# A nanobody against the helices of ComFB

Target, competence protein ComFB from Bacillota: MAIEDRMYDFSVRIAEIVRYLKENDSGFPLCDKLLDCVISAGIFIRKDNYQEAADNLQQISYILEMAVKSGYLTERQSQPILSDCHELLTAVTDAKQ

Starting nanobody: EVQLLESGGGLVQPGGSLRLSCAASGFTISSHDMYWVRQAPGKGPEWVSTIYAINGKTYYADSVKGRFTISRDNSKNTLYLQMNSLRAEDTAVYYCAKRKDNSGLGDLDYRGQGTLVTVSS

Backbone model:
Amino acid sequence: MAIEDRMYDFSVRIAEIVRYLKENDSGFPLCDKLLDCVISAGIFIRKDNYQEAADNLQQISYILEMAVKSGYLTERQSQPILSDCHELLTAVTDAKQ
Amino acid sequence: EVQLLESGGGLVQPGGSLRLSCAASGFTISSHDMYWVRQAPGKGPEWVSTIYAINGKTYYADSVKGRFTISRDNSKNTLYLQMNSLRAEDTAVYYCAKRKDNSGLGDLDYRGQGTLVTVSS
Repeated sequence: MAIEDRMYDFSVRIAEIVRYLKENDSGFPLCDKLLDCVISAGIFIRKDNYQEAADNLQQISYILEMAVKSGYLTERQSQPILSDCHELLTAVTDAKQ
Repeated sequence: EVQLLESGGGLVQPGGSLRLSCAASGFTISSHDMYWVRQAPGKGPEWVSTIYAINGKTYYADSVKGRFTISRDNSKNTLYLQMNSLRAEDTAVYYCAKRKDNSGLGDLDYRGQGTLVTVSS
């Protein structure tokens, strides 16, 4: 699967998480930043700017970990997307070279 | 009516293996994200594994990764959990589960009665 298609599928998963966080009256304060990072990562991949794409994917991972640590997401909810994020980050890092 | 029937539990020594089955009825198992959860005596439920309907991709809790494998047989409408290198801390009642809808991050609405796995030396 091409890296752009994988990034798009990942972006849909992030949007689903943000919807969940907003609908559950959770007030997780980094929802907008999460969306900004995933949009930026997708755009940078389309422009072959893999360094900036990787930087945004790292921010996504950090924000998701904060959501888990703060009790906004459970392991069941977060582990699949964190795993997919790390796989995508690896792919982007390999393409960077 | 959605029904989930777990089986295959039992007593096993540390390092041993078991294969759990979950017979599903009232829905097509390949059309739903499916989950294994477990509950040890005196503890709350713990997520173990997920298989996604759309692409069949699998995910595992860190505590079981590399030892457990979730799978399904669509012709038998059955979900499986292959458990290898079992440890005392794997002792629990194991449930297969699903959400009411096929999407989202909501609670697991359906589960079976469970099957007991005891890992004891």

The site is helical. Binder Tyr35, Trp47 and Leu108 surround target Arg76, while binder Lys57 and Tyr59 meet an acidic patch around target Asp84. Binder Leu105 rests against target Ile17 and Tyr20, and binder Tyr52 against target Arg13.

Every structure and binding effect here is a model's prediction, presumably reasonable but unmeasured. Numbering is sequential along each chain, not by an antibody scheme, and residues are the binder's unless marked as the target's. Each design is built on and compared with the template, the best design so far.

## The CDR loops on the helices

What happens with Tyr52Gln and Asp107Trp?

Predicted binding is greatly reduced. In the template, CDR2's Tyr52 lies against target Arg13 and hydrogen-bonds to it, while CDR3's Asp107 grazes target Arg76. The mutant cannot be placed reliably, so either the lost ring or the added bulk could be responsible.

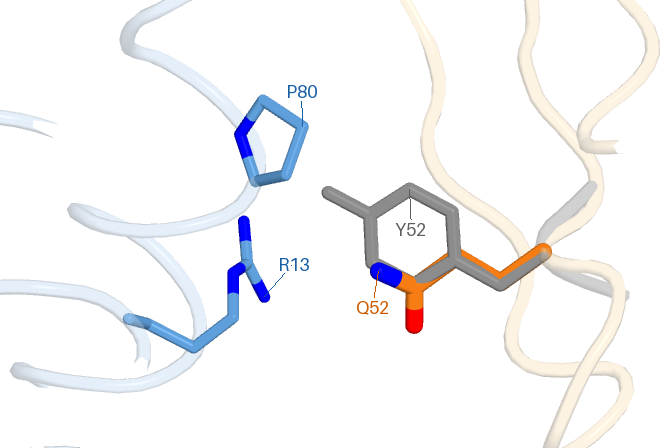
Tyr52Gln overlaid on the template's pose, with the old side chain gray, the new one orange, and target Arg13 and Pro80 blue. These views use one predicted model apiece and draw its polar contacts as dashes; some don't hold up in repeat predictions, and the text doesn't count them.

How do Tyr59Phe, Arg99Lys and Leu105Val fare?

They underperform badly in silico, leaving no dependable pose. Phenylalanine lacks the hydroxyl with which Tyr59 can hydrogen-bond to target Asp84, and valine has less reach toward target Ile17 and Tyr20. Lysine keeps a positive charge at a position near target Arg76. Their effects cannot be separated.

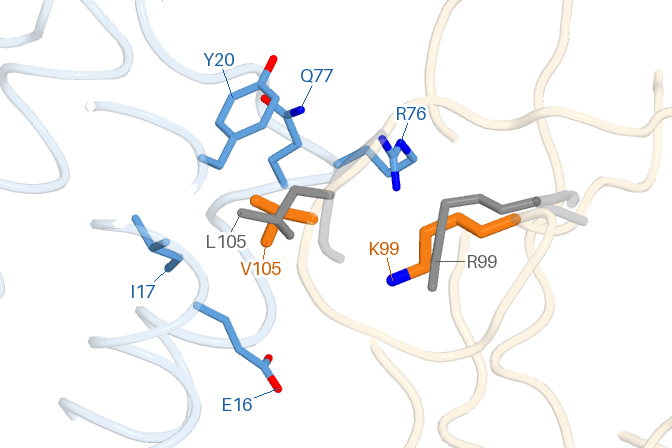
Leu105Val and Arg99Lys, with target Ile17, Tyr20, Arg76 and Gln77.

What about Lys57Arg, Tyr59Val and Leu105Tyr?

This design is far inferior by the score, and its placement is uncertain. Arginine retains the charge behind Lys57's salt bridges to target Asp84 and Glu87. Likelier causes are losing Tyr59's ring over target Pro80, Ser83 and Asp84, or crowding at position 105.

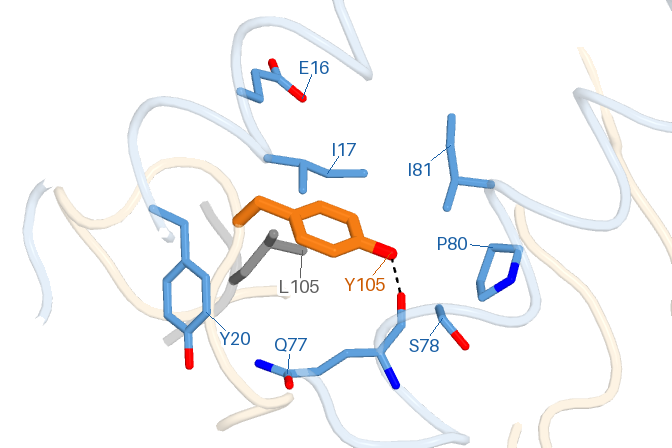
Leu105Tyr, with target Ile17, Tyr20, Gln77 and their neighbours.

What follows from Tyr35Pro with Tyr52Val?

The pair is predicted to weaken binding sharply. It removes the rings lying against target Arg76 and Arg13, and no convincing complex emerges. Aromatic faces suit arginine's flat charged group, and proline may also disturb the backbone.

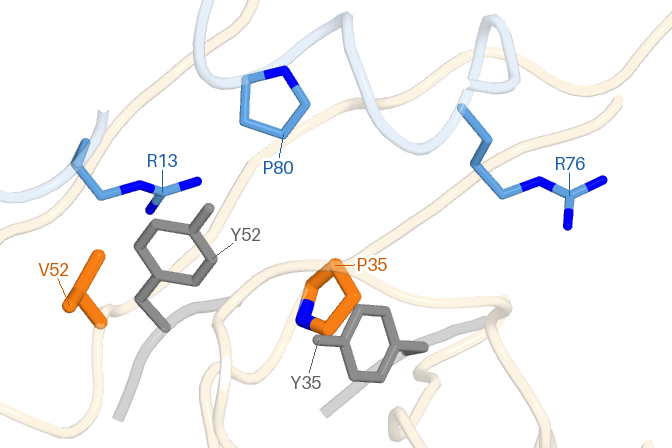
Tyr52Val and Tyr35Pro, with target Arg13, Arg76 and Pro80.

Do Thr28Ser, Ile29Val and His32Asn make a difference?

Predicted binding is essentially unchanged, and the starting design remains the template. These CDR1 positions make no lasting target contact before or after, which probably explains their tolerance.

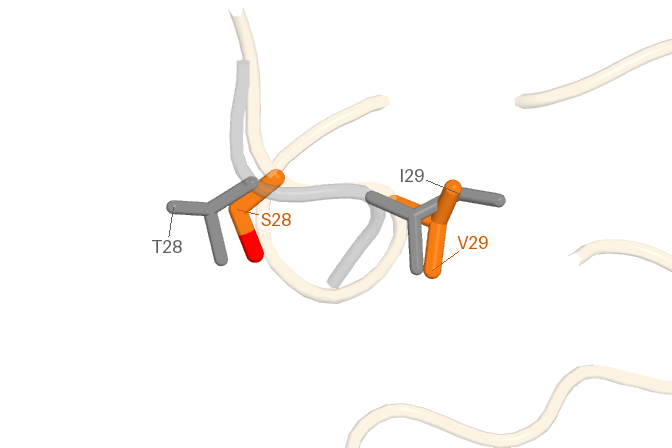
Thr28Ser and Ile29Val, with no target residue close enough to draw.

## Target Arg76 and the flanking patches

How does the template respond to Tyr59Phe, Asp107Thr and Leu108Val?

The combination is expected to reduce affinity greatly. Position 59 again loses its hydroxyl beside target Asp84. Near target Arg76, a negative charge disappears and the contacting leucine is shortened. Without a reliable pose, all three remain suspects.

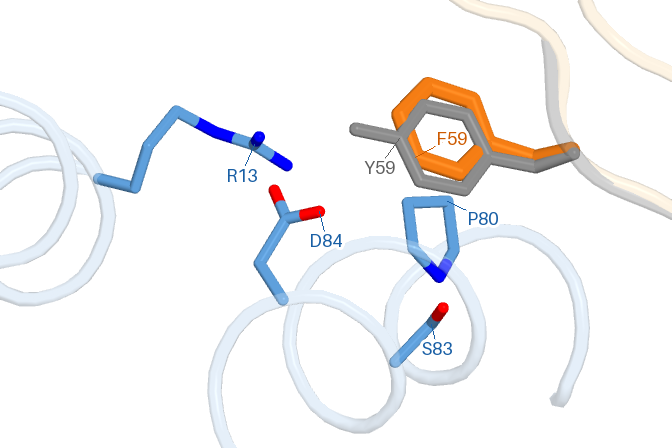
Tyr59Phe overlaid on the template's pose, with target Pro80, Ser83 and Asp84.

What do Tyr35Asn, Gly104Tyr and Leu105Met do?

They perform about level in silico and are not kept. Asn35 gives up the contact with target Arg76. Where Gly104 only brushes target Glu16, Tyr104 hydrogen-bonds to target Arg13 and lies against it and target Ile17. Met105 preserves leucine's contacts with target Ile17, Tyr20 and Gln77, including the backbone hydrogen bond to the last. Gains and losses may cancel.

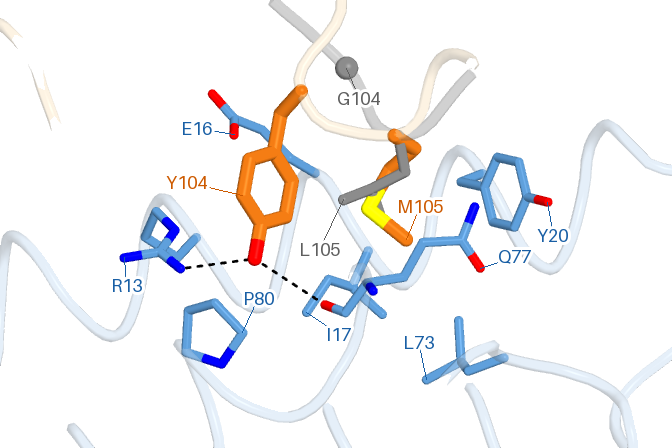
Leu105Met and Gly104Tyr, with target Arg13, Ile17, Tyr20 and Gln77.

Where do Lys57Asp, Tyr59Arg and Asp107Tyr lead?

Predicted binding is much reduced, with no trustworthy pose. Aspartate would put a negative charge where lysine pairs with target Asp84 and Glu87, so repulsion is plausible. Losing Tyr59's ring, or the acid beside target Arg76, could also contribute.

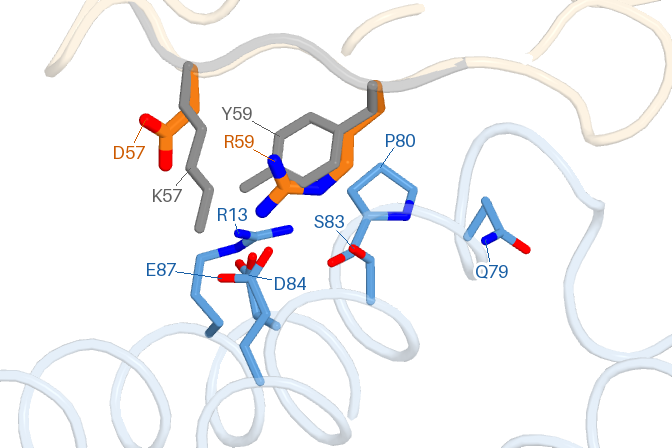
Tyr59Arg and Lys57Asp overlaid on the template's pose, with target Pro80, Ser83, Asp84 and Glu87.

What does Asp107Glu do alone?

It is predicted to weaken binding severely, and the complex becomes uncertain. Asp107 only grazes target Arg76 and glutamate keeps its charge, so the contacts do not explain this. Aspartate may help shape CDR3, which would fit the poor results of the designs carrying tryptophan, threonine or tyrosine here.

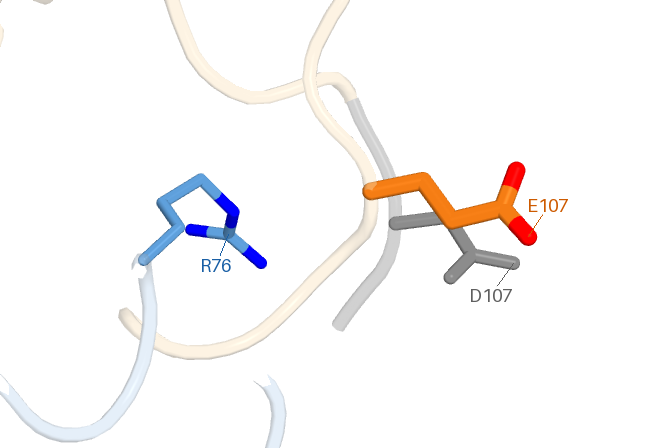
Asp107Glu, with target Arg76.

## Around target Arg13, Arg76 and Pro80

How do Tyr52Trp, Arg99Glu and Ser103Asn compare with the template?

This design outperforms it in silico and becomes the new template. Trp52 trades tyrosine's contacts with target Arg13 for packing against target Pro80. Glu99 makes only marginal contact with target Arg76, but replacing arginine plausibly relieves repulsion between like charges. Asn103 loses serine's faint contact with target Glu16. No single mutation can take the credit.

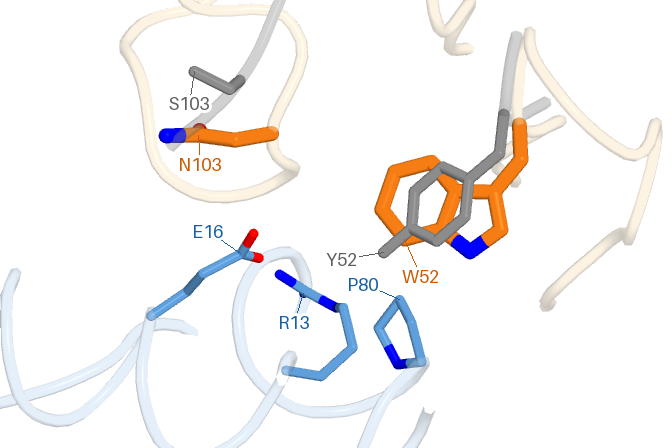
Tyr52Trp and Ser103Asn, with target Arg13, Glu16 and Pro80.

What is the effect of Trp52Phe?

It is expected to enhance affinity and is carried forward. Both rings rest on target Pro80, and proline is a good partner for an aromatic face. The smaller ring may fit more comfortably, although the contacts do not distinguish them.

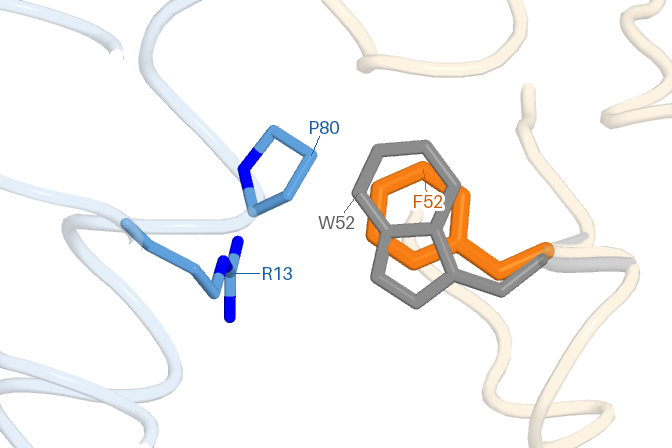
Trp52Phe, with target Arg13 and Pro80.

What comes of Tyr35Trp, Glu99Tyr and Gly104His?

The result is far inferior by the score and has no settled pose. In the template, Tyr35 lies against target Arg76, while Glu99 and Gly104 skim it. Enlarging all three may crowd that arginine, and a complementary charge is lost too.

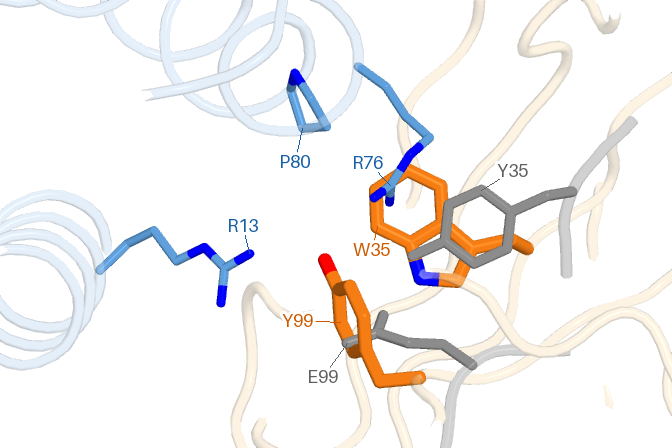
Tyr35Trp and Glu99Tyr, with target Arg13, Arg76 and Pro80.

How does Asn103Thr fare?

Predicted binding is about the same, so Asn103 stays. Neither small polar side chain touches the target consistently, which suggests little is at stake here.

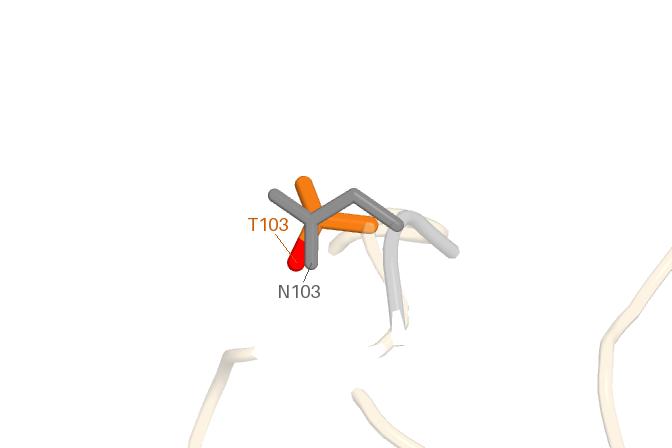
Asn103Thr, with no target residue near enough to show.

## The acidic and hydrophobic patches

What happens with Lys57Asn and Tyr59Leu?

They are expected to reduce affinity steeply, and the binder's position becomes unclear. Asparagine cannot form salt bridges with target Asp84 and Glu87, and leucine offers neither tyrosine's ring nor its hydroxyl. Together they probably release the acidic patch.

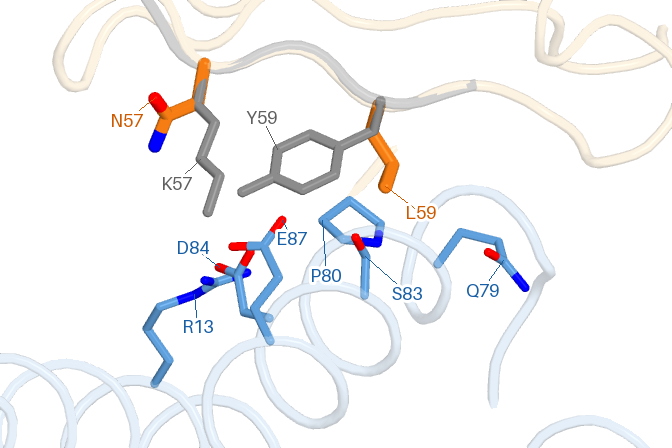
Tyr59Leu and Lys57Asn overlaid on the template's pose, with target Pro80, Ser83, Asp84 and Glu87.

What does Gly104Leu do?

It underperforms the template in silico. Glycine lightly touches target Arg76 and Gln77, and leucine only brushes target Glu16 and Arg76. Size alone is a doubtful explanation, since tyrosine is tolerated in an earlier combination. Leucine may cost backbone freedom without earning compensating contacts.

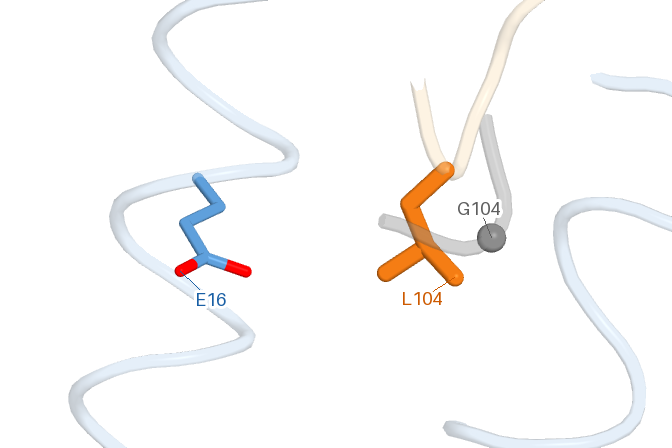
Gly104Leu, with target Glu16.

And what of Leu105His?

Predicted binding is drastically reduced, with no credible placement. Leucine sits against target Ile17, Tyr20 and Gln77, where a polar ring probably fits poorly. A need for a flexible, nonpolar chain of sufficient length would also fit the designs with methionine, valine and tyrosine.

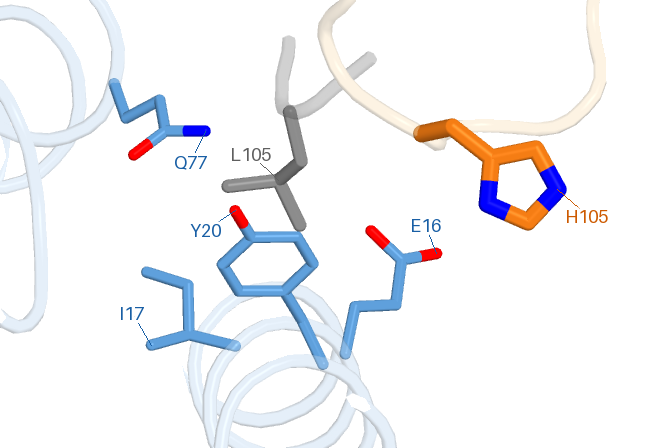
Leu105His overlaid on the template's pose, with target Ile17, Tyr20 and Gln77.

## The edges of CDR1 and CDR2

How do Asp33Asn and Ile54Ser perform?

They are predicted to strengthen binding, and both are kept. Neither position holds a steady target contact before or after, so contacts offer no explanation. Removing a charge or a hydrophobic side chain might act indirectly on the loops.

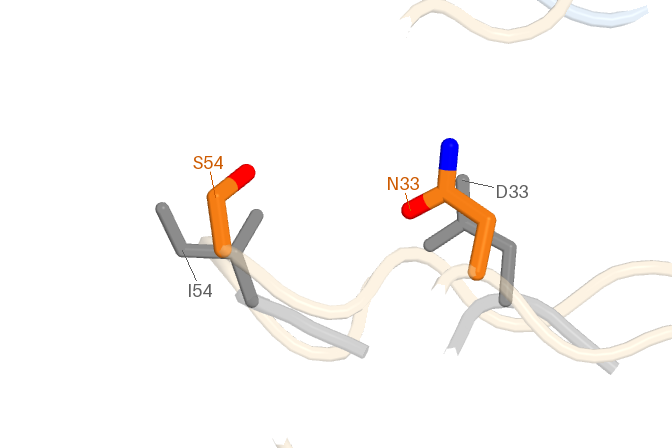
Asp33Asn and Ile54Ser, with no target residue within drawing range.

## The whole interface

The best design carries Asp33Asn, Tyr52Phe, Ile54Ser, Arg99Glu and Ser103Asn: EVQLLESGGGLVQPGGSLRLSCAASGFTISSHNMYWVRQAPGKGPEWVSTIFASNGKTYYADSVKGRFTISRDNSKNTLYLQMNSLRAEDTAVYYCAKEKDNNGLGDLDYRGQGTLVTVSS

It is far superior to the start by the score, and its interface is predicted with moderate confidence.

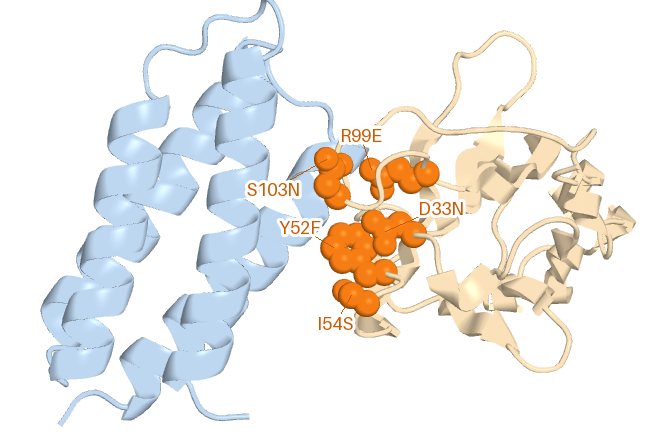
The final complex, with the target pale blue, the binder pale orange and side chains differing from the start as orange spheres.

The predictions favor a positive Lys57 facing target Asp84 and Glu87, beside a Tyr59 that supplies both ring and hydroxyl, although neither is tested alone. They favor phenylalanine over tryptophan at 52, where the final model has it against target Arg13 and Pro80. Position 105 suits leucine, or perhaps methionine, against target Ile17 and Tyr20.

Target Arg76 is held by aromatic Tyr35 and framework Trp47, aliphatic Leu108, and a backbone hydrogen bond from Gly106. Nearby, the preferred designs keep Asp107 and Gly104 and carry glutamate at 99. The predictions argue against stripping the acidic patch of its partners, piling bulk around target Arg76, placing histidine at 105, or even lengthening Asp107 to glutamate.